# Nanobody variants against a Runella PIN-family toxin

The target was a putative PIN-family toxin component of a Runella toxin-antitoxin system.

Target sequence: MRARVVVLDTNIWISYFIKAKFSELVDLIIDNDLLVYSSDALIEELTEVLGRNKFSKYLTLPISDYIEFHQELVTIVKPKIKYTSSPDPKDNFLFDLTIQHKARYLVTGDRKLLALGKVENVEIISLTAFKTLVSLRNS

Starting nanobody, numbered sequentially along the chain: EVQLVESGGGVVQPGGSLRLSCVASRIDYSRLFVAWYRQTPGNQRDWLATIFLRRGMSYADSVKGRFTVSRDNAKNTVYLQMNSLRPEDTALYYCRDLSGLYWGQGTLVTVSS

The predicted pose of the binder on its target:
């Protein structure tokens, strides 16, 4: 059942962390039996973004704790670096991750990524649309 | 949103021990992600320790080896066990569920002769 295999874009994680909504993220993943994949590249980007000065006022933990929380909720995989066609080259790693590990969904707020709609068998979907989709399946 | 209440503070001699409690208002608190902090007058709150969902813990260097965080899900409680206390551990201690945006009133720990 590939419908539960997802990747959450870095900015989705940031949004939950800076809004102090950890229980909502935990509930989304556990209650819907999601298999969330991550990689070293995603963790590197997450760490870099959390380290930016504009986010420091929202963080009440060391960055390593946010990363540990991430690692607690995901399965780490090791895709090869192959993809070159994303709208922004810094996002190529998301497609390495989603395509090689057969994610059904890439969840993102990035308008350029959303405009692609679908890449191979990976549907690119907003967080709002994704929450609605998983809610309907469980009802 | 979970309401957390700190307790267990008091006066203790240097080298002594004290156990703080952080009690959650919800009975189904099995998904509690809790961190402990302390604050001295005129300073920001300092992070001390975190307990994660699956029994992982992290500690600030200043308390590593002396403080231990633990969980009792049957009582909806997270504990901070503080050993080998020093006068510089004197502070107001807070726990916080990082799903919420609130700070409680804290519990005072005084380490003095």
């Amino acid at each position: 059942m590939r419908a539960r295999v997802v990747v959450l874009d870095t900015n989705i994680w940031i949004s939950y962390f800076i809004k102090a909504k950890f229980s909502e993220l935990v509930d989304l993943i556990i209650d819907n039996d999601l298999l969330v994949y991550s990689s070293d590249a995603l963790i590197e980007e997450l760490t870099e973004v959390l380290g930016r000065n504009k986010f420091s006022k929202y963080l009440t933990l060391p960055i390593s704790d946010y990363i540990e929380f991430h690692q607690e909720l995901v399965t780490i995989v090791k895709p090869k670096i192959k993809y070159t066609s994303s709208p922004d080259p810094k996002d190529n790693f998301l497609f390495d991750l989603t395509i090689q590990h057969k994610a059904r969904y890439l969840v993102t707020g990035d308008r350029k990524l959303l405009a692609l709609g679908k890449v191979e068998n990976v549907e690119i979907i907003s967080l709002t649309a994704f929450k609605t989709l998983v809610s309907l399946r469980n009802s | 949103e979970v309401q957390l209440v700190e307790s267990g503070g008091g006066v203790v001699q240097p080298g002594g021990s004290l156990r703080l409690s952080c009690v959650a208002s919800r009975i189904d608190y099995s998904r509690l992600f809790v961190a402990w902090y302390r604050q001295t007058p005129g300073n920001q709150r300092d992070w001390l320790a975190t307990i994660f969902l699956r029994r992982g813990m992290s500690y600030a260097d200043s308390v590593k080896g002396r403080f231990t965080v633990s969980r009792d899900n049957a009582k909806n409680t997270v504990y901070l066990q503080m050993n080998s206390l020093r006068p510089e551990d004197t502070a107001l201690y807070y726990c916080r569920d990082l799903s919420g945006l609130y700070w409680g009133q804290g519990t005072l720990v005084t380490v003095s002769s």

All structures and binding effects described here were computed, and none was measured.

## 1. F52→Y

Binder F52, in CDR2, lay against D65 and E68 on a target helix. Variant F52→Y, evaluated against the target, showed a large loss in predicted affinity. No reliable bound structure emerged. Tyrosine adds only a hydroxyl, so the site may lack room for it or a partner to offset its burial. The starting design remained the best so far.

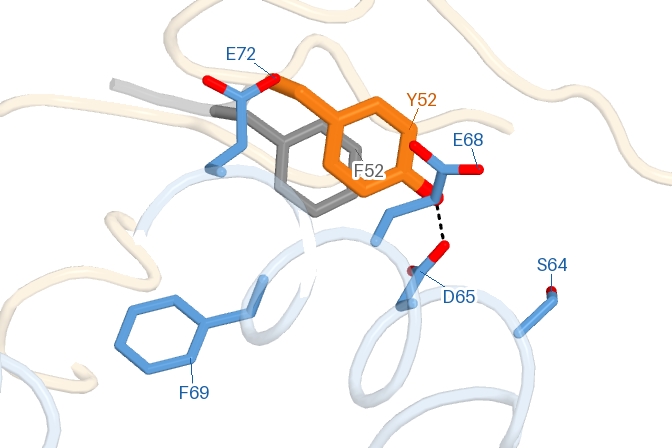
F52→Y near target D65, E68 and F69, with the old side chain gray, the new one orange and target residues blue. Each close-up shows one of several predicted models, with close polar atoms joined by dashes; some don't hold up in repeat predictions, and the text doesn't count them.

## 2. F52→K

This swap replaced the same ring, beside target D65 and E68, with a flexible, positively charged chain. For predicted binding, F52→K was very harmful and was dropped. The model could not place the binder with any certainty. Despite the nearby acids, the position probably needed a flat nonpolar surface more than a complementary charge.

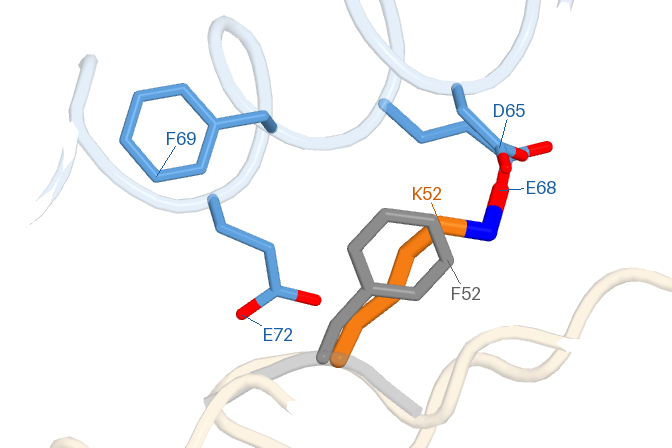
F52→K near target D65, E68, F69 and E72.

## 3. T50→Q, F52→K, R54→H

In CDR2, T50 hydrogen-bonded to target D65, F52 rested against target D65 and E68, and R54 made backbone-mediated hydrogen bonds with target E72. The prediction for these swaps was a probable severe impairment, with no dependable binding geometry. F52→K had been damaging alone, so little could be learned about the other two.

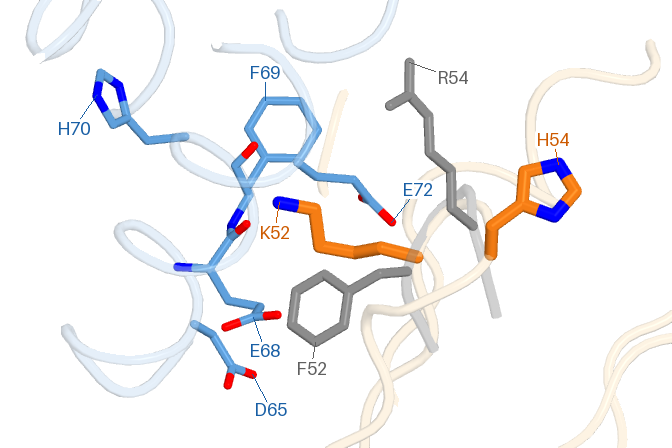
F52→K and R54→H, overlaid on the earlier design's pose, near target D65, E68 and E72.

## 4. L53→R

Binder L53, in CDR2, touched target V26 and hydrogen-bonded through its backbone to target E72. According to the model, L53→R likely diminished binding, and it was not kept. The backbone bond survived, but the V26 contact disappeared. Binder R31 also lost V26, and binder S99 lost its bond to the target S23 side chain. A charged group probably suited this nonpolar patch poorly.

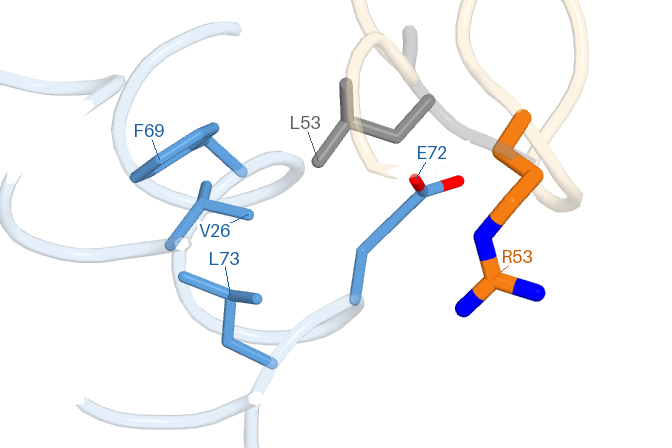
L53→R near target V26, F69, E72 and L73.

## 5. R31→S, F52→L, R54→Y, S99→L

Binder R31, in CDR1, formed salt bridges with target D27 and D31 and leaned on target V26 and I30. F52 and R54 held the target's D65–E72 stretch, while S99, in CDR3, hydrogen-bonded to target S23. With these swaps, the binder's predicted hold loosened sharply, leaving no credible complex. Removing both the charge at 31 and the hydroxyl at 99 could have been costly, but neither was tested alone.

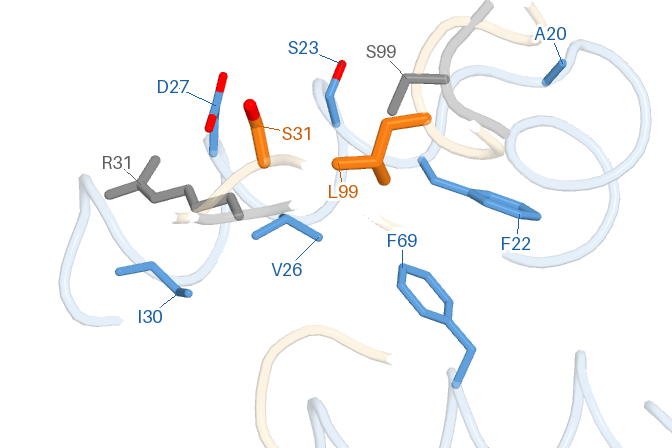
S99→L and R31→S, overlaid on the earlier design's pose, near target S23, V26, D27 and I30.

## 6. L53→N, R54→N, L98→Y

Binder L53 touched target V26 and, like R54, bonded to target E72. L98, in CDR3, sat against target F22 and L61. This variant showed a large drop in computed affinity, and its placement was uncertain. A polar amide at 53 or a bulky ring at 98 may have spoiled the nonpolar packing.

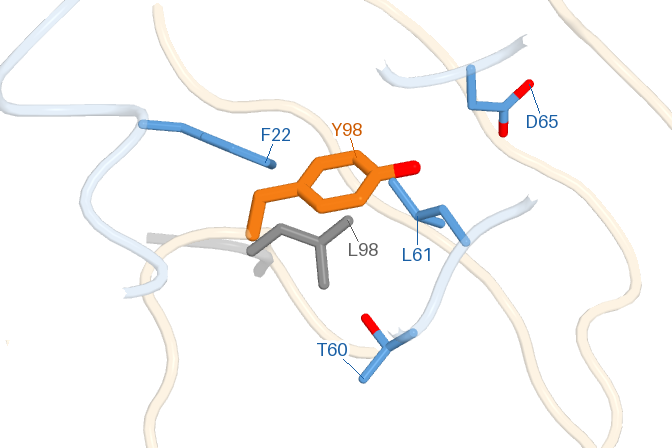
L98→Y, overlaid on the earlier design's pose, near target F22, T60 and L61.

## 7. A35→G, F52→L, L53→E, S99→N

Binder A35, in CDR1, only grazed target L61. F52 lay along target D65 and E68, L53 met target V26 and E72, and S99 bonded to target S23. For modelled binding, the combination was highly detrimental, and no trustworthy structure resulted. Placing an acid near target E72 was one plausible cause among several.

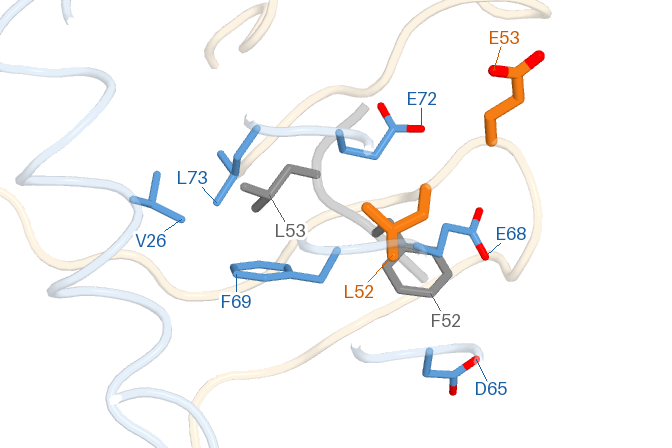
F52→L and L53→E near target V26, D65, E68 and E72.

## 8. R31→K, F52→Y, L53→T, L98→M

Binder R31 paired with target D27 and D31, and F52 covered target D65 and E68. L53 contacted target V26, while L98 contacted target F22 and L61. The computed verdict was a probable major impairment, without a settled binding mode. F52→Y could have accounted for this by itself, leaving the other swaps unjudged.

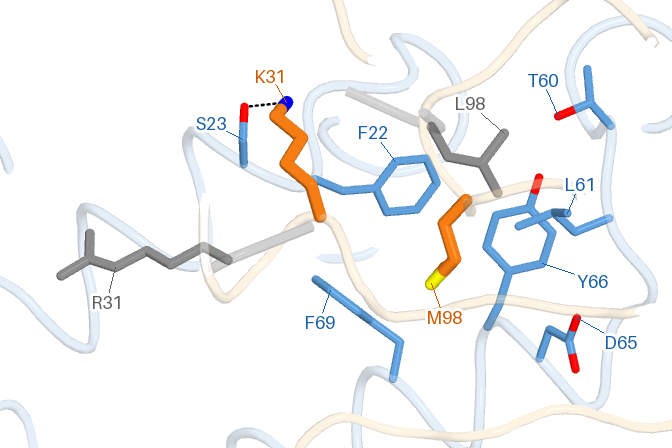
L98→M and R31→K near target F22, S23, L61 and F69.

## 9. A35→F

The small binder residue A35 made only glancing contact with target L61. From what the model said, A35→F likely weakened binding greatly. No convincing complex formed, so the starting design still stood. The faint contact apparently did not signal a cavity large enough for a ring, which may have crowded the target or neighboring binder residues.

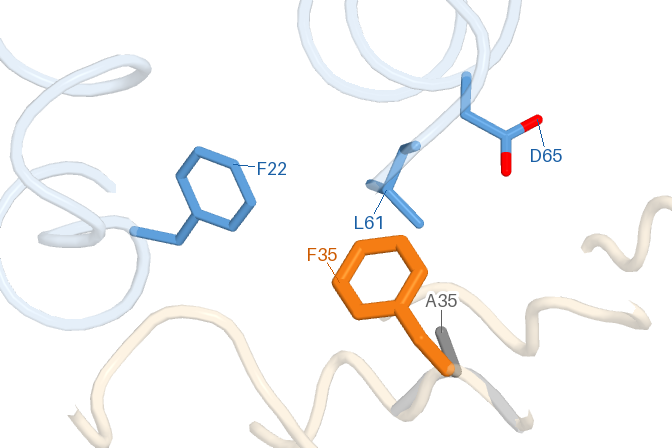
A35→F, overlaid on the earlier design's pose, near target F22, L61 and D65.

## 10. F33→L

Binder F33, in CDR1, pressed against the target's aromatic F22 and F69. With F33→L, the predicted hold on the target tightened, and this became the best design so far. Leucine kept both contacts, while binder T50, F52 and L98 newly reached target F69. The smaller, still hydrophobic side chain probably let its neighbors close around that ring.

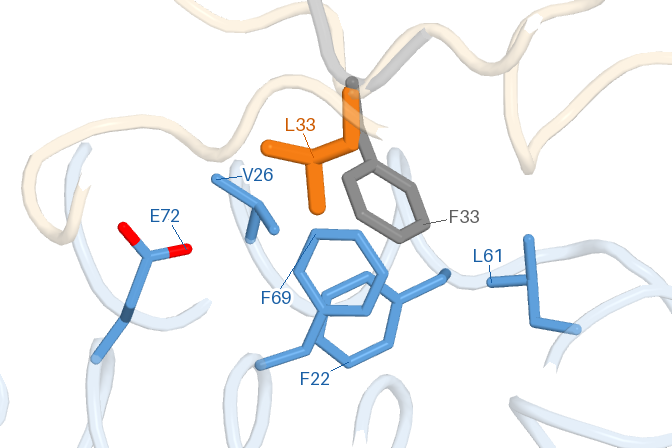
F33→L near target F22, V26, L61 and F69.

## 11. T50→S, F52→W, R54→M, R96→K

Binder T50 now met target D65 and F69, and F52 spanned target D65, E68, F69 and E72. R54 bonded to target E72, and R96, in CDR3, brushed target T60. This variant suffered a large loss in predicted affinity and was discarded. It had no reliable pose. Tryptophan may have been too large at 52, consistent with the tyrosine result, though it was not isolated.

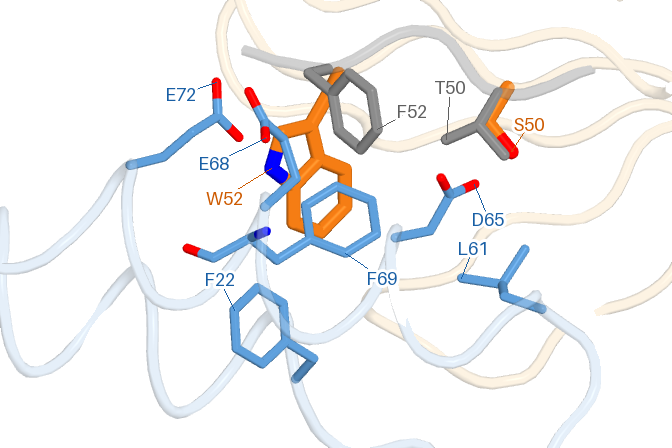
F52→W and T50→S, overlaid on the earlier design's pose, near target D65, E68, F69 and E72.

## 12. R31→T, L33→P, L53→F, L98→E

Binder R31 formed salt bridges with target D27 and D31, and L53 bonded through its backbone to target E72. L33 and L98 both touched target F22 and F69, with L98 also reaching target L61. For predicted binding, these swaps were severely harmful, and the binder's position was unresolved. Lost salt bridges, a backbone distorted by proline or an acid in the hydrophobic center could each have contributed.

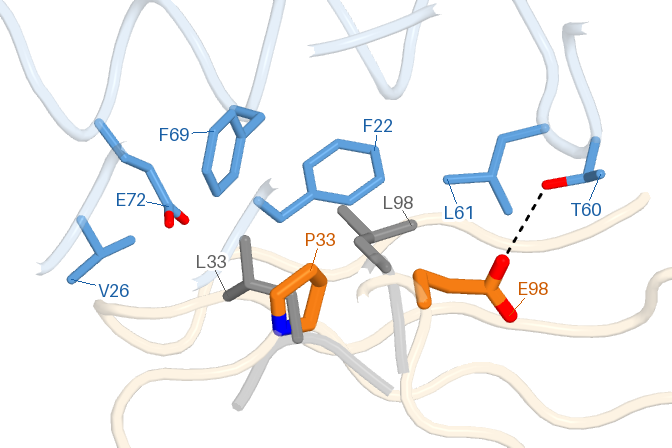
L98→E and L33→P near target F22, L61 and F69.

## 13. G56→S, L98→V, G100→N

Binder G56, in CDR2, had no persistent target contact. L98 lay against target F22, L61 and F69, and G100, in CDR3, skimmed target A20. The prediction was a probable improvement, and all three swaps joined F33→L in the best design so far.

S56 gained a hydrogen bond to target E68. V98 kept target F22 and L61 but released F69, and N100 made no lasting contact. Binder T50 also lost target F69, and framework Y37 lost its bond to the target T60 side chain. The new serine bond may have outweighed these losses, but no variant separated the swaps.

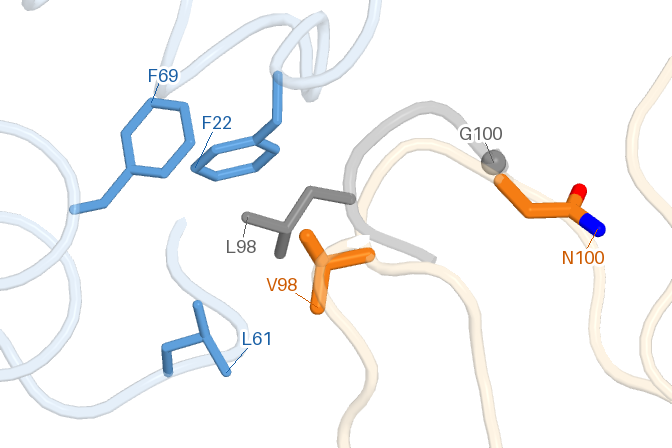
L98→V and G100→N near target F22, L61 and F69.

## 14. R26→L, L33→I, S58→M

Binder R26, in CDR1, had no regular target partner. L33 touched target F22 and F69, and S58, in CDR2, hydrogen-bonded to target D65. In the model, these swaps likely diminished binding greatly, and they were not retained. No dependable complex emerged. Methionine could not replace the serine hydroxyl, and isoleucine's branching near the backbone may have fitted poorly at 33.

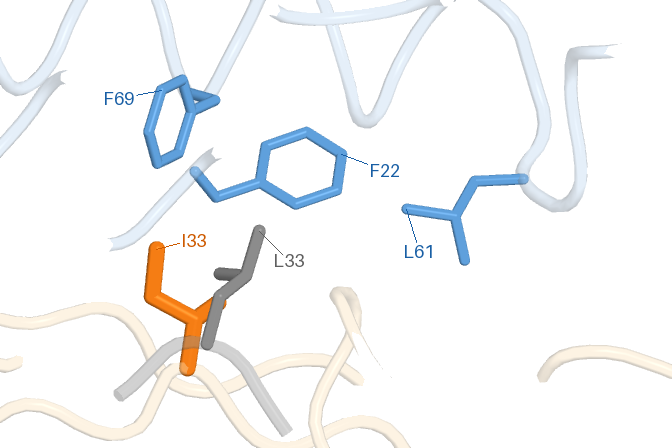
L33→I near target F22, L61 and F69.

## 15. L32→S, L53→M, R54→K, R55→G

Binder L32, in CDR1, lightly touched target S23, and R55, in CDR2, lightly touched target E72. L53 now lay against target V26, F69 and E72, and both it and R54 hydrogen-bonded to that glutamate. With these swaps, the computed hold tightened, and all four were carried into the best design so far.

M53 kept leucine's contacts and extended to target L73. K54 preserved the interactions with target E72, G55 still only grazed it, and S32 had no stable contact. Binder R96 gained a hydrogen bond to target T60, while binder L33 lost target F22 and binder F52 lost target F69. Methionine's flexible, nonpolar reach was a plausible contributor, although its effect was not isolated.

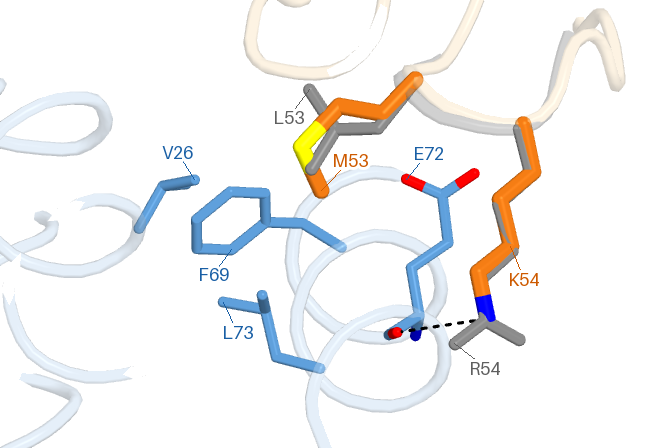
L53→M and R54→K near target V26, F69, E72 and L73.

## 16. S56→N

Binder S56 hydrogen-bonded to target E68. Variant S56→N showed essentially no change in predicted affinity, so serine stayed. Asparagine bonded to the same glutamate, suggesting that either small hydrogen-bond donor served here.

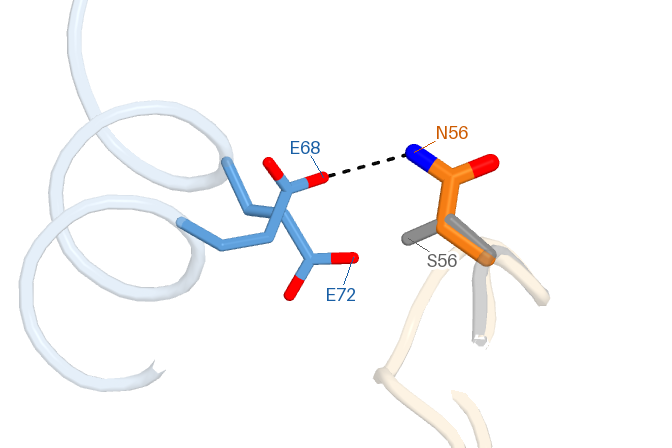
S56→N near target E68 and E72.

## The final design and what the target favors

Variant 15 was the best design overall: EVQLVESGGGVVQPGGSLRLSCVASRIDYSRSLVAWYRQTPGNQRDWLATIFMKGSMSYADSVKGRFTVSRDNAKNTVYLQMNSLRPEDTALYYCRDVSNLYWGQGTLVTVSS

It carried L32→S, F33→L, L53→M, R54→K, R55→G, G56→S, L98→V and G100→N. Its predicted binding was far better than that of the starting design, and its interface was modelled with confidence.

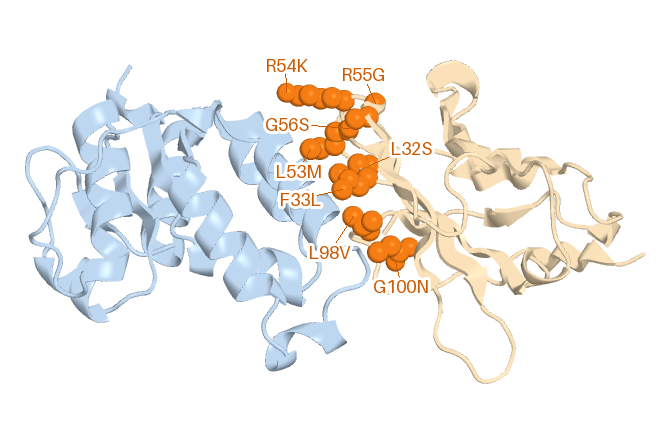
The final complex, with the target pale blue, the binder pale orange and side chains that differ from the start as orange spheres.

The predictions favored moderately sized hydrophobic side chains against target F22, V26, L61, F69 and L73. Leucine at binder position 33 was the only gain traced to a single swap. Methionine at 53 and valine at 98 suited the same surface, though each arrived with other changes. Phenylalanine at binder 52 appeared essential, since every variant replacing it fared much worse.

Around that center, the favored design used binder R31 to pair with target D27 and D31, the hydroxyls of T50 and S58 to meet target D65, and serine or asparagine at 56 to meet target E68. Backbone-mediated bonds from binder 53 and 54 held target E72, with arginine or lysine at 54. Binder S99 bonded to the backbone of target F22 and S23, while binder Y37, R96 and W47 engaged the target loop at T60 and P62. These peripheral preferences rested mainly on modelled contacts.

The predictions argued most clearly against tyrosine or lysine at binder 52, arginine at 53 and phenylalanine at 35. Although this target face was acidic, they favored keeping positive charge out of the packing positions 52 and 53 and avoiding added bulk at 35.